A binder for this site has to combine two kinds of chemistry. The target, a bacterial Rrf2 family transcriptional regulator, presents nonpolar side chains that favor burial close to lysines whose charged tips need water or an acidic partner. The binder is an 88-residue helical miniprotein. Nothing here comes from binding measurements: every structure and every outcome is a prediction.

Target sequence: MRMSTKFPLAVHILMIIAAFGEKTKINSEMLAKSTGANAVTIRNIFKSLKGAGMISISPGPGGAKLARSADDISLWDIFLAAELSDPDQFFQFHEQSDMRCPIGSNIFGVLKGHLDESVDAMKQKLSAVSVALLLDETKERLSDLSLCSRQHAADDF

Starting binder sequence: SERRRNARRARRLIRRVARRFGLSPEVARRMTRFIRRKLLAPYVVRMAEWQEDPDDFAHFLLAFLEFVADDEEVLELARELEAALEAQ

This is the structural model for those sequences.
Amino acid sequence: MRMSTKFPLAVHILMIIAAFGEKTKINSEMLAKSTGANAVTIRNIFKSLKGAGMISISPGPGGAKLARSADDISLWDIFLAAELSDPDQFFQFHEQSDMRCPIGSNIFGVLKGHLDESVDAMKQKLSAVSVALLLDETKERLSDLSLCSRQHAADDF
Amino acid sequence: SERRRNARRARRLIRRVARRFGLSPEVARRMTRFIRRKLLAPYVVRMAEWQEDPDDFAHFLLAFLEFVADDEEVLELARELEAALEAQ
């Protein structure tokens, strides 16, 4: 079960731009083919990433390029840009609690600190992972594939 | 097999780039061997589907070689391709 694919798509898009955008034009049509997402979704993510200062887009038939180093763009940065949510509103409280109820009058004060700590933990974990790290891990996986393929290639000979 | 078909397709695509941009046949053969040895041919074939314009494909191939390069020999192949593209 998934809540949204917007965040993983934004990461996917940024990794393509970071890996290839300096030498080739990365536009919404190409990204739609790579990601499986439609062009409208891709353009909306472009708008979010550009608005957050992560990419620049050339006028006309140009493409997207990183506006900051891949080392300086974390998963947390992308999460904020892609979700368009205020991180302080990650959890929202119901507003109609009866203030004459001893639980209802205290629920915000008792629960808020625990929820804030949970969001801070997520922020810390996602902030530790950069686009550059993900690209390095992708390169390693491609190298490991060739090691596995040498074993399978022996079966092909 | 699909692996063999993709290897043949990637070879043809690389040879086409070499003819179009004046890349030496020796460099094209070394590039093809690297792509086959690393089982990267499916990605090369897919890039041609994404970038149908031959010039755009050649630049995408350059970017891909730089991304996957695992030693100085492959980086030299990428530099040879880059030089050929700039000469046009």

In the starting model, the binder's helix 4 lies across target F20, K23 and T24, while helix 3 reaches target M30, K33, S34 and L142. Each round mutates the baseline, the best binder so far, and its mutations carry forward only if they improve on it.

## Round 1: E49 and F64

What happens with E49->D in helix 3 and F64->G in helix 4? The result is a predicted loss. Binder E49 has a backbone hydrogen bond to target K33, and F64 rests against target F20; both replacements only graze those partners. New polar contacts form, from binder Q51 and D56 to target T24 and from binder E52 to target K33, but do not compensate. Glycine removes an aromatic ring and tends to loosen a helix, a plausible cause, though the mutations are not tested separately.

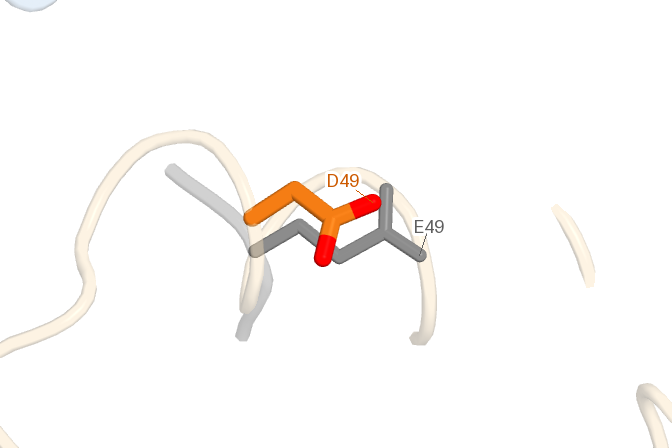
E49->D, with no target residue near enough to draw; close-ups show the old side chain in gray, the new one in orange and target residues in blue. In every panel, a dashed line is a polar contact in that particular model; the text goes by what most predictions agree on, which may be fewer bonds.

## Round 2: A63 and F64

How does helix 4 respond to A63->G with F64->T? This pair is predicted to weaken binding. Binder A63 sits against target F20 and K23, and F64 against F20, whereas the smaller replacements hardly reach them. Binder F67 also loses target F20, and Y43 loses target L142. Binder Q51 and E52 gain contacts, but these apparently cannot make up for the thinner nonpolar cover.

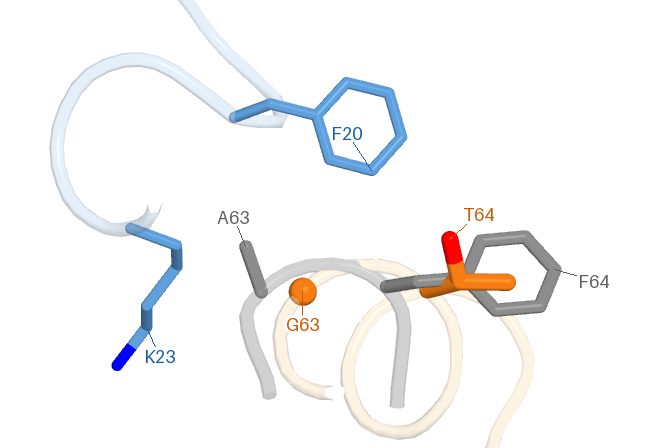
A63->G and F64->T with target F20 and K23.

## Round 3: R3 and R37

What follows from R3->D in helix 1 and R37->L in helix 2? The score is essentially unchanged, so the baseline stays. Binder R3 only brushes target S149, and aspartate has no steady partner. Position 37 stays at the fringe of target S146 as either residue. Removing positive charge probably matters little where side chains are so loosely engaged.

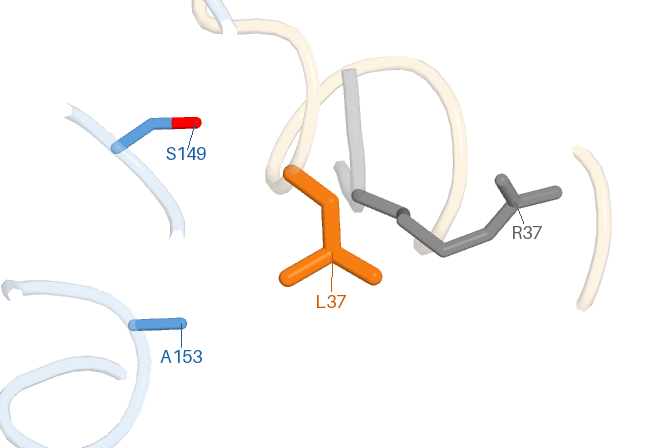
R37->L with target S149 and A153.

## Round 4: L62

What does L62->A do in helix 4? The mutant is expected to be a weaker binder. Leucine lies against target K23, and alanine makes no lasting target contact. Binder E82 moves against that lysine without rescuing the design. A lysine has a hydrocarbon stem beneath its charge, and covering that stem is probably what leucine contributes.

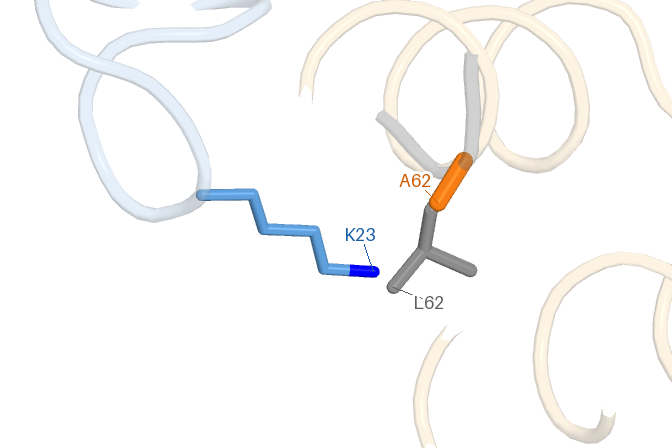
L62->A with target K23.

## Round 5: K38

How does K38->N in helix 2 fare? Predicted binding stays about level, and the mutation is not kept. Lysine just skims target S146, while asparagine settles against it and hydrogen-bonds to both S146 and target R150. Binder Q51 and D56 also gain hydrogen bonds to target T24. The contacts alone do not explain the tie; perhaps the new bonds merely replace bonds to water.

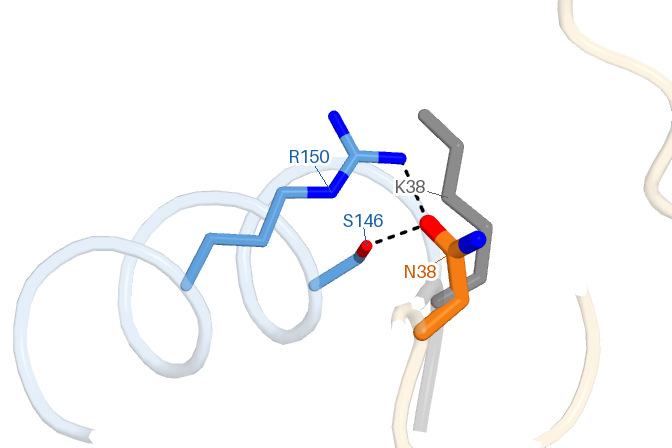
K38->N with target S146 and R150.

## Round 6: A63 and E66

What comes of A63->L and E66->R in helix 4? The design is far less likely to bind, by the model. In the baseline, binder A63 fits against target F20 and K23, and E66 forms a salt bridge with K23. The mutant cannot be placed reliably, so its contacts are unknown. Leucine may crowd a tight space, arginine may repel the lysine, or both.

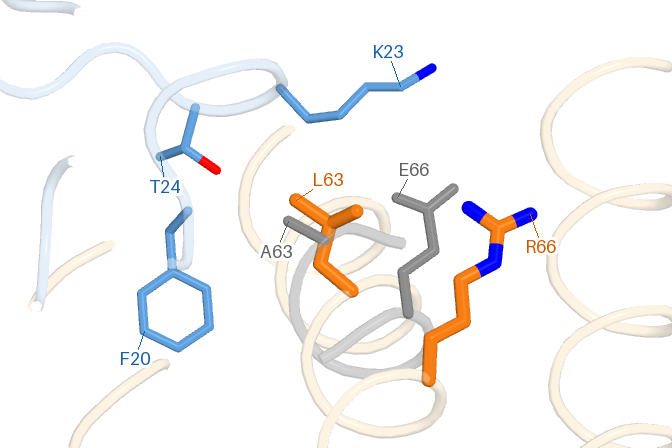
A63->L and E66->R with target F20, K23 and T24.

## Round 7: Q51 and F64

What is the effect of Q51->M, in the loop after helix 3, together with F64->V? They bring a large predicted loss. Binder Q51 hydrogen-bonds to the backbone of target K25, a bond methionine cannot reproduce as it skims target T24, K25 and M30. Valine still meets target F20, but is smaller and less suited to a helix than phenylalanine. Binder Y43 also leaves target L142. Either mutation could be responsible.

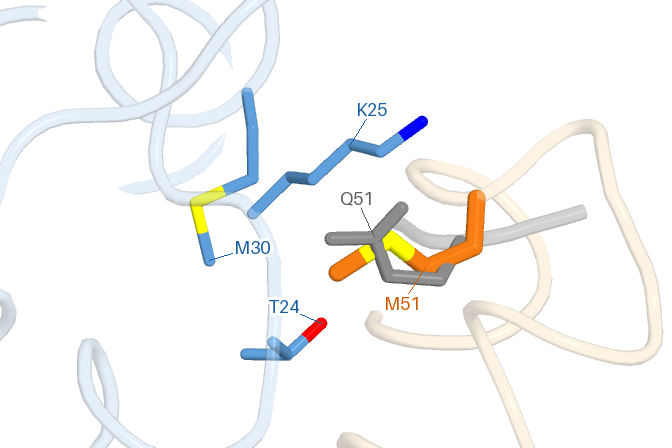
Q51->M with target T24, K25 and M30.

## Round 8: F64

How does F64->H compare? It is predicted to weaken binding sharply. Phenylalanine lies against target F20, while the histidine mutant has no trustworthy modelled position on the target. Histidine keeps a flat ring, but a smaller one with polar nitrogens. This single mutation suggests that position 64 needs more than aromatic character.

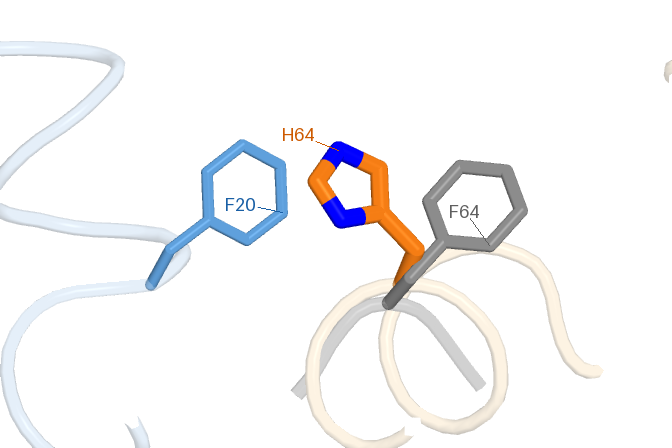
F64->H with target F20.

## Round 9: W50

What does W50->F change in helix 3? The mutant is inferior by the score. Both rings contact target M30, K33 and S34, but neighboring binder Q51 loses its hydrogen bond to the target K25 backbone. The larger tryptophan ring may cover this patch more fully and help position the adjoining loop.

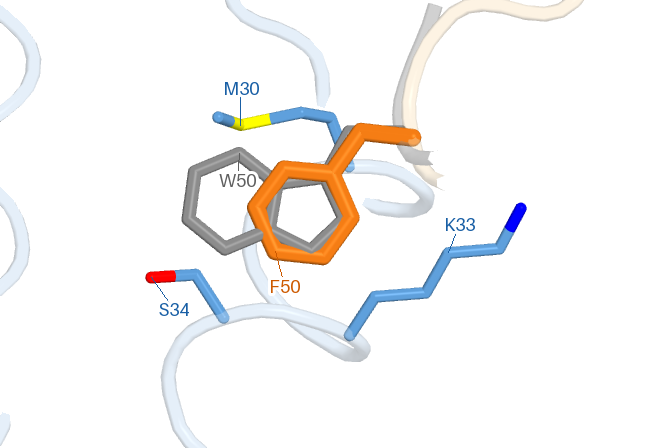
W50->F with target M30, K33 and S34.

## Round 10: Q51 and E82

Where do Q51->V in the loop and E82->A in helix 5 lead? A weaker binder is expected. Valine gives up the hydrogen bond to the target K25 backbone and only grazes target M30. Alanine gives up the salt bridge to target K23 and finds no steady contact. Each mutation removes a polar pairing without adding much packing, so their shares of the loss are unclear.

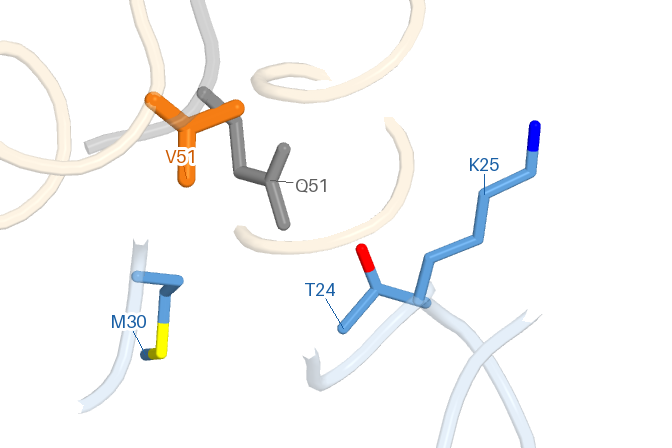
Q51->V with target T24, K25 and M30.

## Round 11: F64

What happens with F64->Y? The predicted loss is large. Tyrosine lies against target F20 just as phenylalanine does, so the contacts do not explain it. The added hydroxyl may lack room or a hydrogen-bond partner. Taken with histidine and the smaller residues tried in pairs, this suggests that position 64 favors a wholly nonpolar side chain of phenylalanine's size.

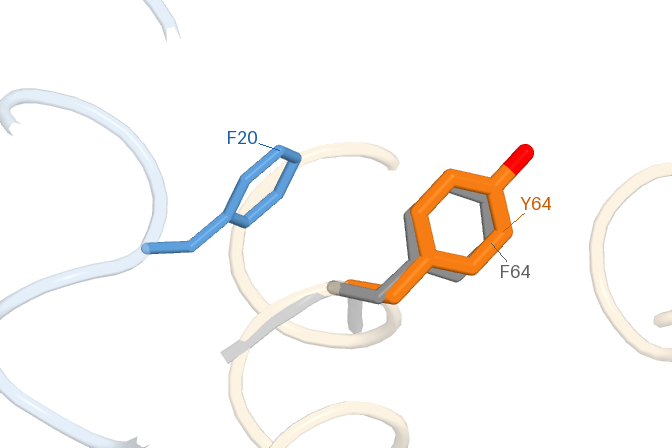
F64->Y with target F20.

## Round 12: E49 and F60

How do E49->R in helix 3 and F60->M in helix 4 fare? Together they give a predicted gain and become the new baseline. Arginine only brushes target K33, losing the backbone hydrogen bond of E49, while binder E52 forms a salt bridge with that lysine. Methionine keeps the contacts of F60 with target F20 and T24 but drops target M30. Binder Q51 and D56 gain hydrogen bonds to target T24, and binder F67 leaves target F20.

The same new polar contacts appear in round 1, so they do not ensure a gain. Flexible methionine may let the surfaces settle more comfortably, but neither mutation can be credited alone.

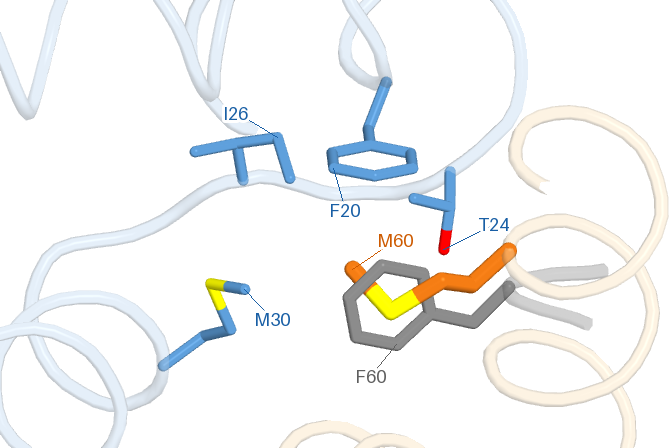
F60->M with target F20, T24, I26 and M30.

## Round 13: Y43 and F67

What results from Y43->I in helix 3 and F67->D in helix 4? By the model, this design is much less likely to bind. In the baseline, binder Y43 meets target L142, and F67 nestles among target A19, L135, T138, K139 and L142. The mutant has no dependable bound arrangement. A charged aspartate would be costly to bury on that largely nonpolar surface, though losing the tyrosine may also matter.

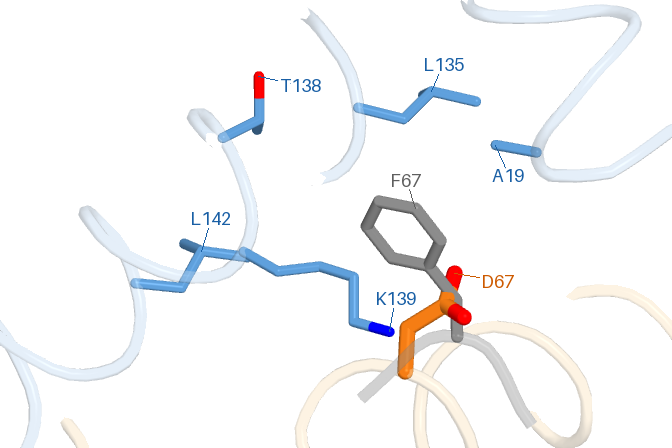
F67->D with target A19, L135, T138, K139 and L142.

## Round 14: D56

What does D56->E do in helix 4? It is predicted to strengthen binding, and it joins R49 and M60 in the baseline. Aspartate has a backbone hydrogen bond to target T24. Glutamate keeps it, adds hydrogen bonds to T24 and the target K25 backbone, and lies against K25, although binder F67 slips off target A19. The charge is unchanged, so the benefit probably comes from the reach of one extra methylene.

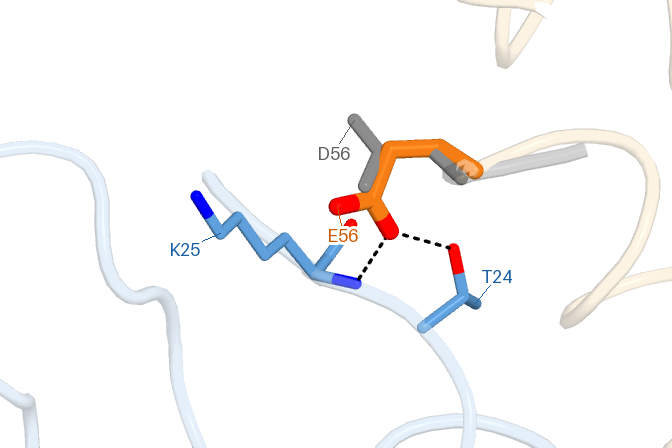
D56->E with target T24 and K25.

## Round 15: Y43

How does Y43->Q in helix 3 compare with the baseline? It is far inferior by the score and is dropped. Glutamine still touches target L142, but the interface shifts. Binder W50 picks up target I16 and F20, binder L39 picks up target S146, and binder K38 moves away from the like charge of target R150. Meanwhile binder Q51 loses its hydrogen bonds to target T24 and K25. The tyrosine ring may hold helix 3 in a position that a flexible, polar side chain cannot maintain.

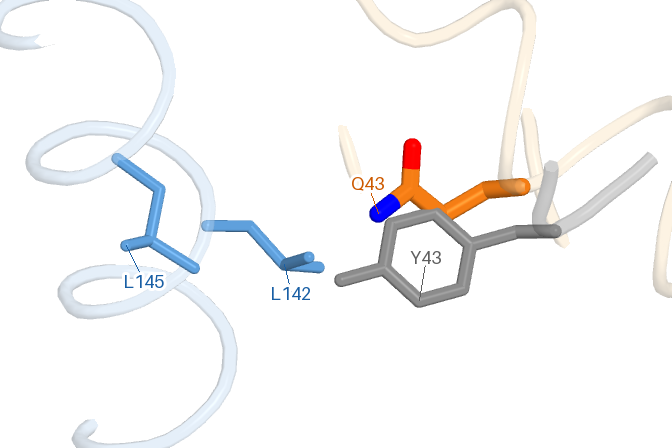
Y43->Q with target L142 and L145.

## What the predictions favor

The best design comes from round 14 and carries E49->R, F60->M and D56->E. It is far superior to the start by the score, with a confidently modelled interface.

Final binder sequence: SERRRNARRARRLIRRVARRFGLSPEVARRMTRFIRRKLLAPYVVRMARWQEDPDEFAHMLLAFLEFVADDEEVLELARELEAALEAQ

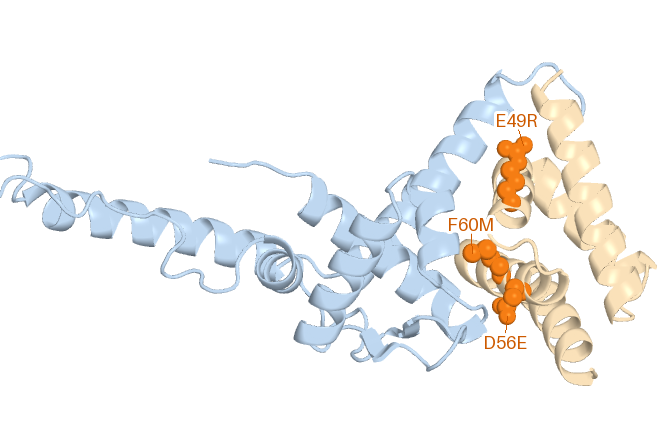
The final complex, with the target in pale blue, the binder in pale orange and side chains that differ from the start as orange spheres.

The predictions favor nonpolar cover over target F20: phenylalanine at binder position 64, alanine at 63, and methionine at 60, tested only alongside R49. They favor large rings nearby, with binder Y43 on target L142, W50 on target M30, K33 and S34, and probably F67 on target L135, T138 and K139.

Target K23 appears to want binder L62 along its stem and the acids E66 and E82 at its tip, though those acids are changed only in pairs with other mutations. The target's T24 and K25 loop favors hydrogen-bonding side chains with enough reach, supplied by binder E56 and probably Q51. The mutations tried at binder positions 3, 37 and 38 make little difference.

The predictions argue against polar rings at binder position 64, against shrinking the side chains at 43, 50 or 62, and, less certainly, against bulk at 63, positive charge at 66 or an acid at 67. Extra hydrogen bonds appear to help only while the nonpolar core still fits.